Student: The target is an Rhs family protein from Pseudomonadota: MDGGYNLYQYNLNPIRWIDVTGLAGCTLIKADAVDHDYLLRLKRSEYPETFGHIQDAINGGQPYIVTIQRDAAKLNRKTSLKDVKTMKLKDRDEWPMAMFNEGGSGASVRHIGPSDNRGAGSSIGNVLSGPPNGTKIKVEVF

The starting minibinder is: DKLEKKIKEFEKKYKELKKLVEKLDDDFSKFFKKLIEFSELFLAIAGYSEEVQDLFKELGYAGNKEEAKKIFKKILKIMKKNFDEAVKELE

The structures and effects discussed here come from prediction, not measurement, and real binding may differ.

How would binding shift if the binder took on Gln53 to Trp?

Tutor: It would probably weaken sharply. Gln53, on the binder's third helix, rests against the target's Asp91. With Trp, no reliable bound arrangement emerges, perhaps because the large ring does not fit this polar spot. The starting design remains our reference, the best so far.

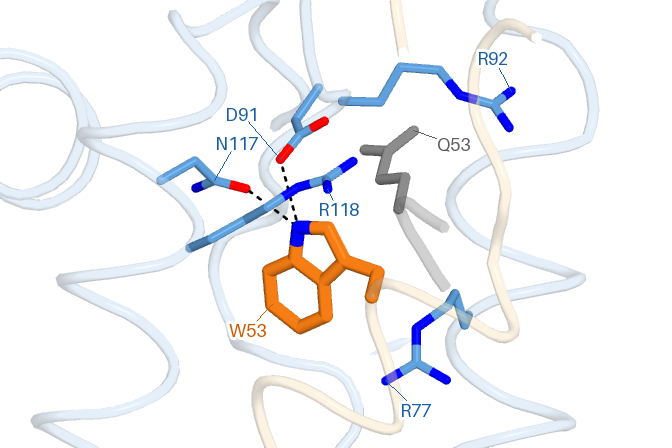
Gln53 to Trp near the target's Asp91 and Arg92, with the old side chain gray, the new one orange and target residues blue. Dashes in these pictures mark polar contacts in a single prediction; some don't hold up in repeat predictions, and the text doesn't count them.

Student: Is combining Phe32 to Met, Leu43 to Ile and Lys57 to Asp a gain or a loss?

Tutor: Seemingly neither, so the reference stays. On the second helix, Met32 keeps the target's Leu23 and Ser122 but loses Gly119, while Ile43 still meets Pro114. Asp57 trades a salt bridge to the target's Asp93 and a hydrogen bond to Asn117 for a salt bridge to Arg77, but sits near the like-charged Glu94. These effects may cancel.

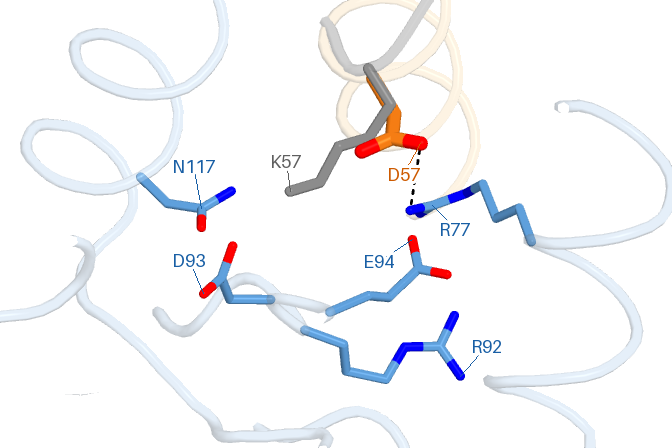
Lys57 to Asp beside the target's Arg77, Asp93, Glu94 and Asn117.

Student: Can I use Gln53 to Arg without losing binding?

Tutor: No, binding likely drops steeply. The contact with the target's Asp91 might suggest a positive charge here, yet the complex can no longer be modelled with confidence. The target's Arg77 and Arg92 are also nearby and may repel another arginine.

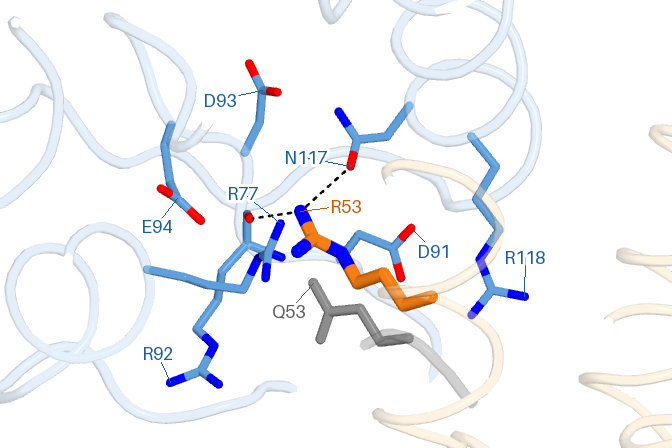
Gln53 to Arg among the target's Arg77, Asp91, Arg92 and Arg118.

Student: Tell me what Asp54 to Gln does to affinity.

Tutor: It is predicted to lower it greatly. The binder's Asp54 forms a salt bridge with the target's Arg77, and the variant has no dependable docking position. Neutral Gln cannot replace that charge pairing, which suggests the bridge anchors the third helix.

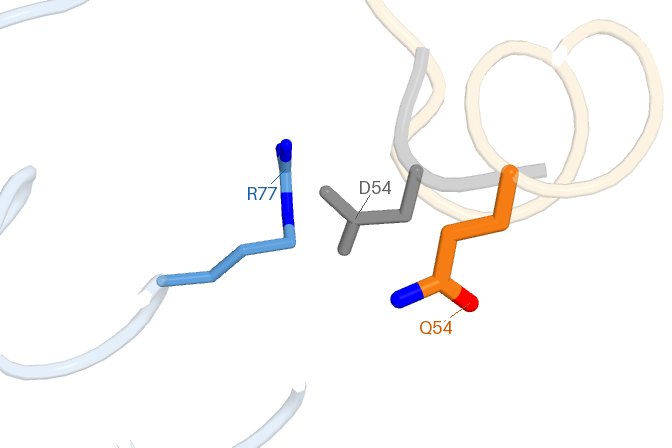
Asp54 to Gln opposite the target's Arg77.

Student: What happens to binding with Tyr48 to Trp?

Tutor: It would probably strengthen, and this becomes the reference. Tyr48, in a binder loop, only grazes the target's Met87 and Lys90. Trp lies against Thr86, Leu89 and Lys90, and hydrogen bonds to Asp91 and the Lys90 backbone. Its broader ring seems to reach surface that Tyr leaves uncovered. The binder's Gly63 also gains a backbone hydrogen bond with the target's Gly130.

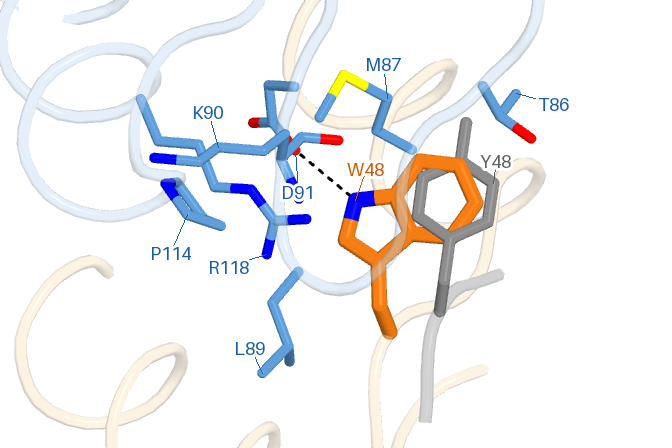
Tyr48 to Trp beside the target's Thr86, Leu89, Lys90 and Asp91.

Student: Is Phe32 to Thr a gain or a loss, in your view?

Tutor: Seemingly a gain, and it joins Trp48 in the reference. Phe32 now touches the target's Leu23, Ser122 and Asn126, whereas Thr keeps only Leu23, and the binder's Gly63 loses its new bond. The contacts do not explain the improvement, though a smaller residue might let the helix settle more comfortably.

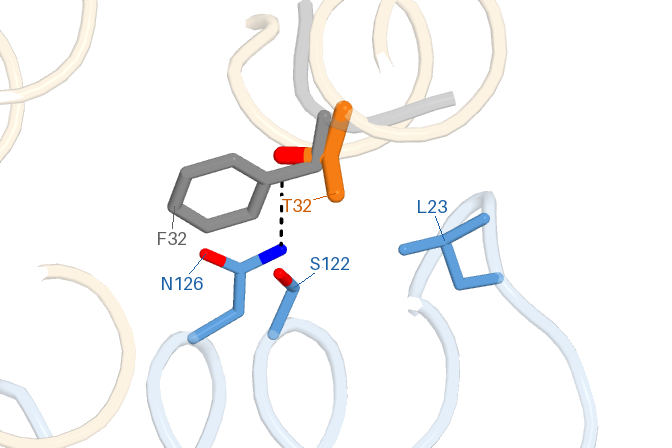
Phe32 to Thr near the target's Leu23, Ser122 and Asn126.

Student: Can I make Lys57 to Arg without worrying about binding?

Tutor: No, binding likely falls a long way. Arg keeps the hydrogen bond to the target's Asn117 and stays beside the positive Arg77, but loses the salt bridge to Asp93. The Asp57 variant lost that bridge without an overall penalty, so the trouble may instead be a bulkier positive group next to Arg77.

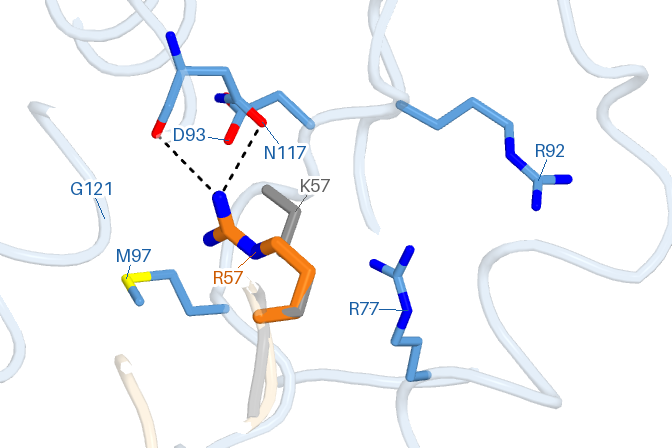
Lys57 to Arg among the target's Arg77, Asp93 and Asn117.

Student: What does Glu40 to Ile do to affinity?

Tutor: It should leave it about unchanged, and we keep Glu for now. On the binder's second helix, Glu40 hydrogen bonds to the target's Ser115. Ile gives up that bond but sits against both Pro114 and Ser115, apparently an even exchange of polar for nonpolar contact.

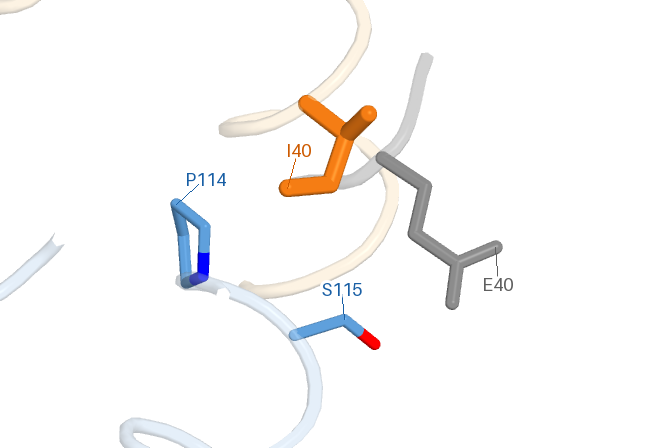
Glu40 to Ile facing the target's Pro114 and Ser115.

Student: How would binding respond to Gln53 to Glu?

Tutor: It would probably strengthen, so Glu53 is carried forward. Like Gln, it touches the target's Asp91 and hydrogen bonds to the Arg92 backbone, but it adds salt bridges to Arg77 and Arg92. These seem to outweigh the like charge of Asp91, using a side chain of nearly the same shape. Meanwhile the binder's Lys57 swaps its Asp93 bridge for a bond to the Arg92 backbone.

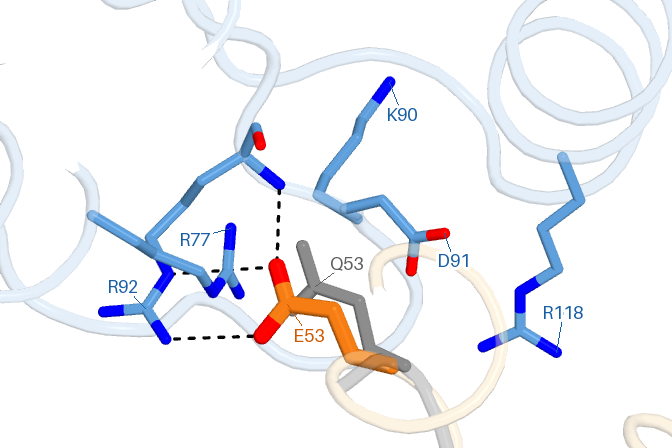
Gln53 to Glu among the target's Arg77, Asp91 and Arg92.

Student: Would you call Phe56 to Val a gain or a loss?

Tutor: Seemingly a heavy loss. Both residues touch the target's Arg118 from the third helix, but the binder's Ile36 loses its own contact with that arginine. A flat aromatic ring can support an arginine side chain in a way that short, branched Val probably cannot.

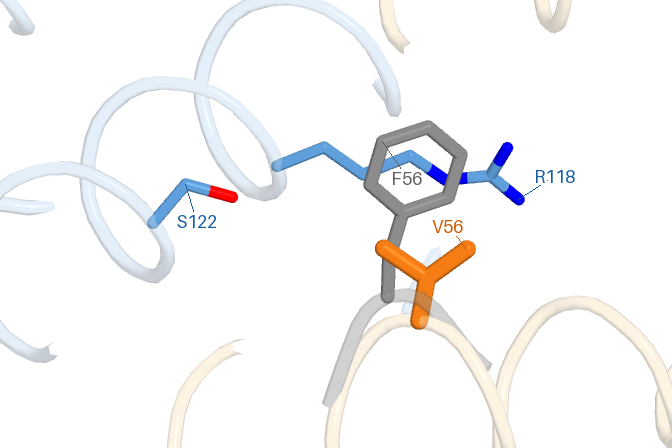
Phe56 to Val near the target's Arg118 and Ser122.

Student: Can I combine Val52 to Asp, Gly60 to His and Tyr61 to Phe and keep binding?

Tutor: No, binding likely drops severely. Position 52 only skims the target's Arg118 either way. His60 reaches Met97 and hydrogen bonds to the Gly121 backbone, where Gly had little contact. Phe61 keeps Ala73 and Ala98 but loses Met99 and the backbone bond to Arg70. That loss, crowding by His or the new charge could each be responsible.

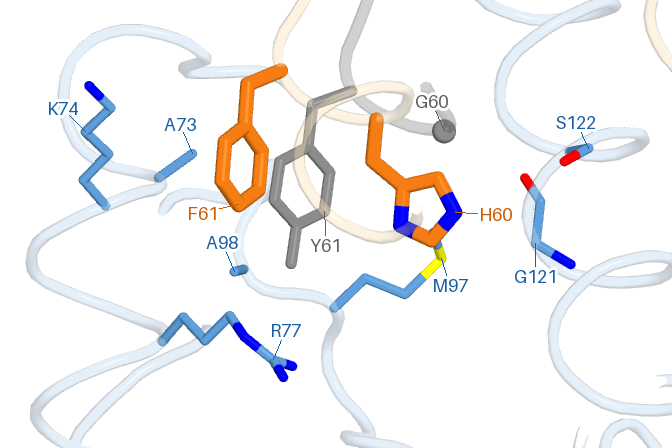
Tyr61 to Phe and Gly60 to His near the target's Ala73, Met97, Ala98 and Gly121.

Student: Tell me how Ala62 to Lys affects affinity.

Tutor: It is expected to lower it drastically. Ala62, in the loop after the binder's third helix, hydrogen bonds through its backbone to the target's Arg70. With Lys, the prediction finds no convincing complex. A long positive side chain may be unwelcome so close to that arginine.

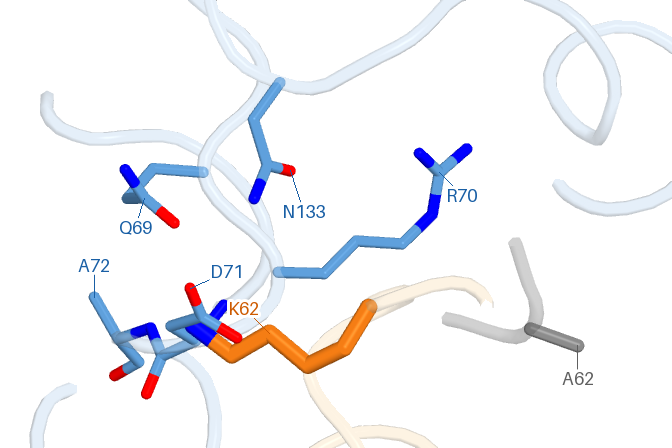
Ala62 to Lys, with the variant laid onto the reference's pose, near the target's Gln69, Arg70 and Asp71.

Student: How would binding shift with Phe56 to Tyr?

Tutor: It would likely weaken a great deal. Tyr still leans on the target's Arg118, although the binder's Ile36 loses touch with Ser115. That hardly explains so large a drop. Possibly the site has no room or partner for the added hydroxyl.

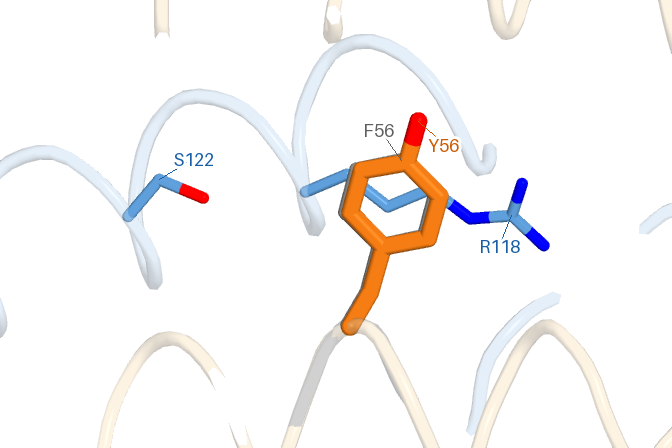
Phe56 to Tyr beside the target's Arg118 and Ser122.

Student: Are Phe56 to Leu, Tyr61 to Ala and Ala62 to Val together a gain or a loss?

Tutor: Seemingly a large loss. Leu56 still meets the target's Arg118. Ala61 keeps its backbone bond to Arg70 but gives up the ring's contacts with Ala73, Ala98 and Met99, while Val62 loses its own bond to Arg70. Uncovering that nonpolar patch is a plausible cost, but no substitution can be singled out.

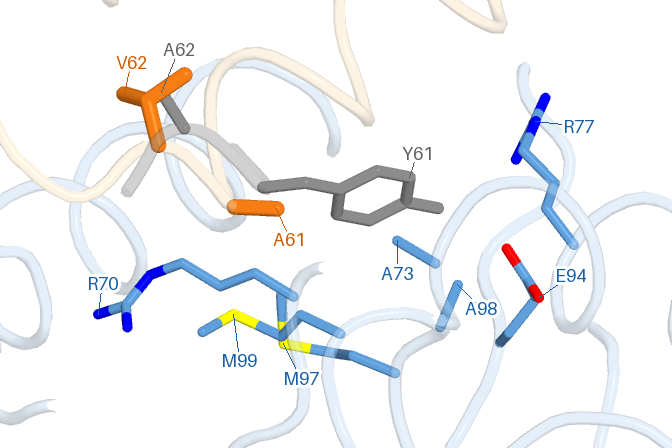
Tyr61 to Ala and Ala62 to Val near the target's Arg70, Ala73, Ala98 and Met99.

Student: Can I introduce Glu40 to Ile, Leu43 to Ile and Gly60 to Ser without losing binding?

Tutor: Yes, binding should improve, and all three enter the reference. Ile40 again covers the target's Pro114 and Ser115, and Ile43 touches Pro114 as Leu did. Ser60 fits against Gly121 and hydrogen bonds to its backbone, which Gly barely approached. Since Ile40 alone made little difference, Ser60 is an appealing explanation, but its effect is not isolated.

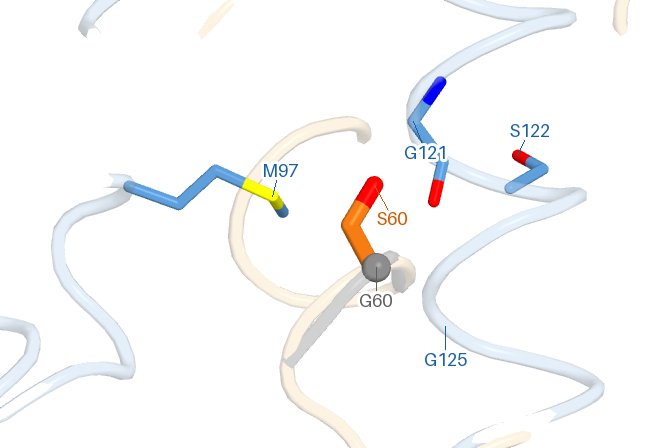
Gly60 to Ser near the target's Met97, Gly121 and Gly125.

Student: What do Ser29 to Asn, Lys33 to Gln and Phe56 to Leu do to affinity?

Tutor: They are predicted to lower it. Asn29 keeps the target's Leu23 and adds a hydrogen bond to Asn126, Gln33 loses a faint contact with Gly22 and Leu23, and Leu56 stays on Arg118. New salt bridges appear elsewhere, but the binder's Ser60 loses its bond to Gly121. Replacing Phe56 fits the earlier losses, though the other substitutions may contribute.

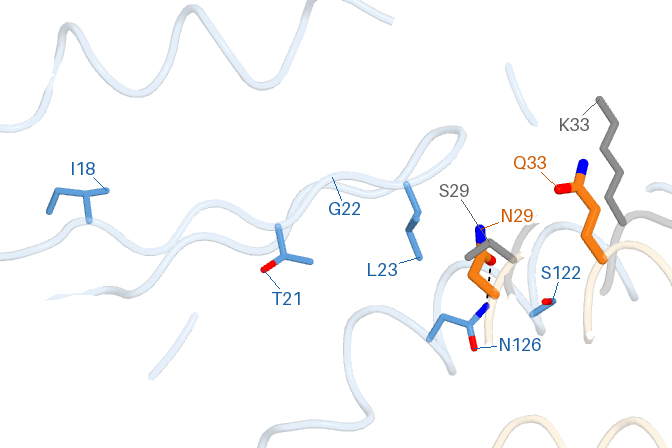
Ser29 to Asn and Lys33 to Gln near the target's Gly22, Leu23 and Asn126.

Student: How would binding change if the binder took on Ile40 to Asp?

Tutor: It would likely weaken. Asp hydrogen bonds to the target's Ser115 but gives up the close fit against Pro114 and Ser115. Glu offered both the bond and some packing, and matched Ile, so a hydrogen bond alone seems insufficient here.

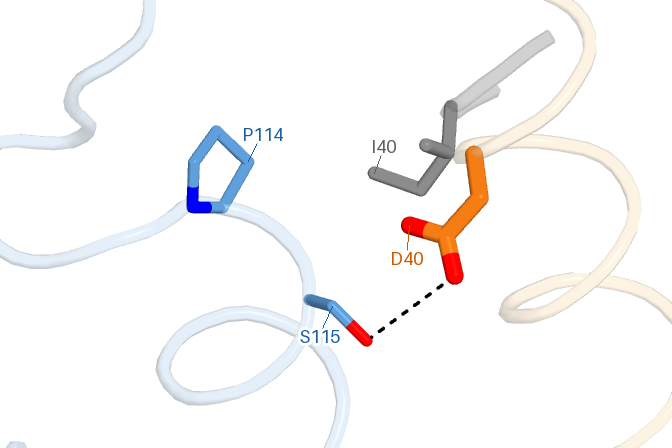
Ile40 to Asp facing the target's Pro114 and Ser115.

Student: Is Glu50 to Thr a gain or a loss?

Tutor: Seemingly a wash, so Glu stays. Early in the binder's third helix, Glu50 touches the target's Thr86 and forms a salt bridge with Arg92, while Thr hardly reaches either. The bridge may be dispensable because the binder's Glu53 also pairs with Arg92.

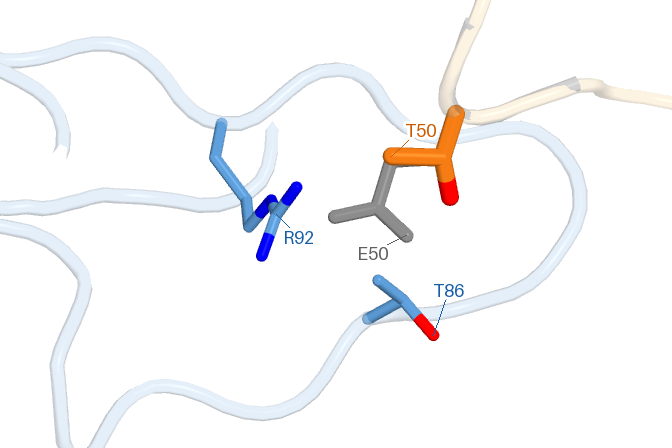
Glu50 to Thr near the target's Thr86 and Arg92.

Student: Can I use Lys30 to Ala, Lys57 to Leu and Ser60 to Gly without worrying about binding?

Tutor: No, binding likely drops substantially. Ala30 loses only a glancing contact with the target's Thr21 and Gly22. Leu57 still touches Arg77 but cannot hydrogen bond to Asn117 or the Arg92 backbone, and Gly60 gives up the bond to Gly121. The missing bonds probably matter, though their shares cannot be separated.

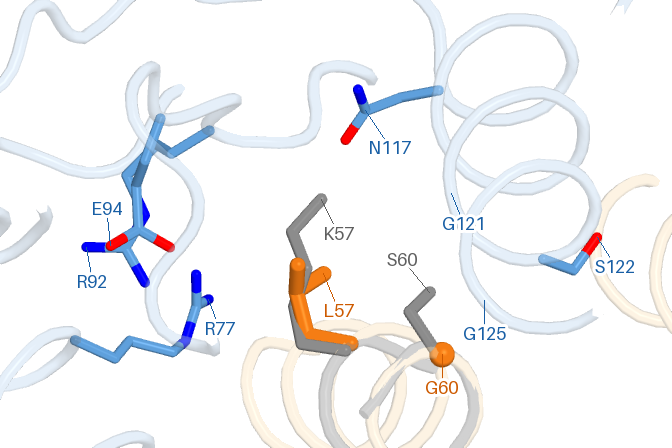
Lys57 to Leu and Ser60 to Gly near the target's Arg77, Arg92, Asn117 and Gly121.

Student: Which design comes out best overall?

Tutor: The one carrying Phe32 to Thr, Glu40 to Ile, Leu43 to Ile, Tyr48 to Trp, Gln53 to Glu and Gly60 to Ser. It is predicted to bind far better than the start, with a confidently modelled interface.

Its sequence is: DKLEKKIKEFEKKYKELKKLVEKLDDDFSKFTKKLIEFSILFIAIAGWSEEVEDLFKELSYAGNKEEAKKIFKKILKIMKKNFDEAVKELE

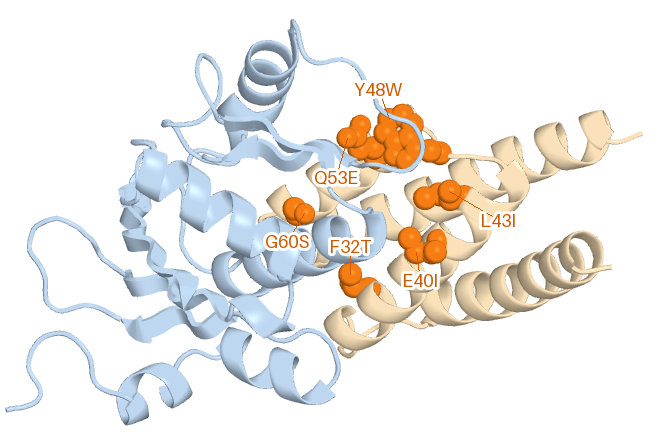
The whole final complex, with the target pale blue, the binder pale orange and the side chains that differ from the start as orange spheres.

Student: What does this target want from a binder?

Tutor: The predictions favor acidic residues at binder positions 53 and 54, facing the target's Arg77 and Arg92, with the charge at 50 optional. They favor Trp48 against the target's Thr86 to Asp91 stretch, and Phe56 on Arg118, where every variant with a replacement fared worse. Binder Tyr61 over the target's Ala73, Ala98 and Met99 looks worth keeping, as do Lys57 and a small Ser60 for their hydrogen bonds, although that evidence comes mostly from combined substitutions.

On the binder's second helix, they favor Thr over Phe at 32, and accept Ile at 40 and 43 against the target's Pro114. They argue against Trp or Arg at binder position 53, neutral Gln at 54, Asp at 40, and Arg at 57 or Lys at 62 beside the target's own arginines.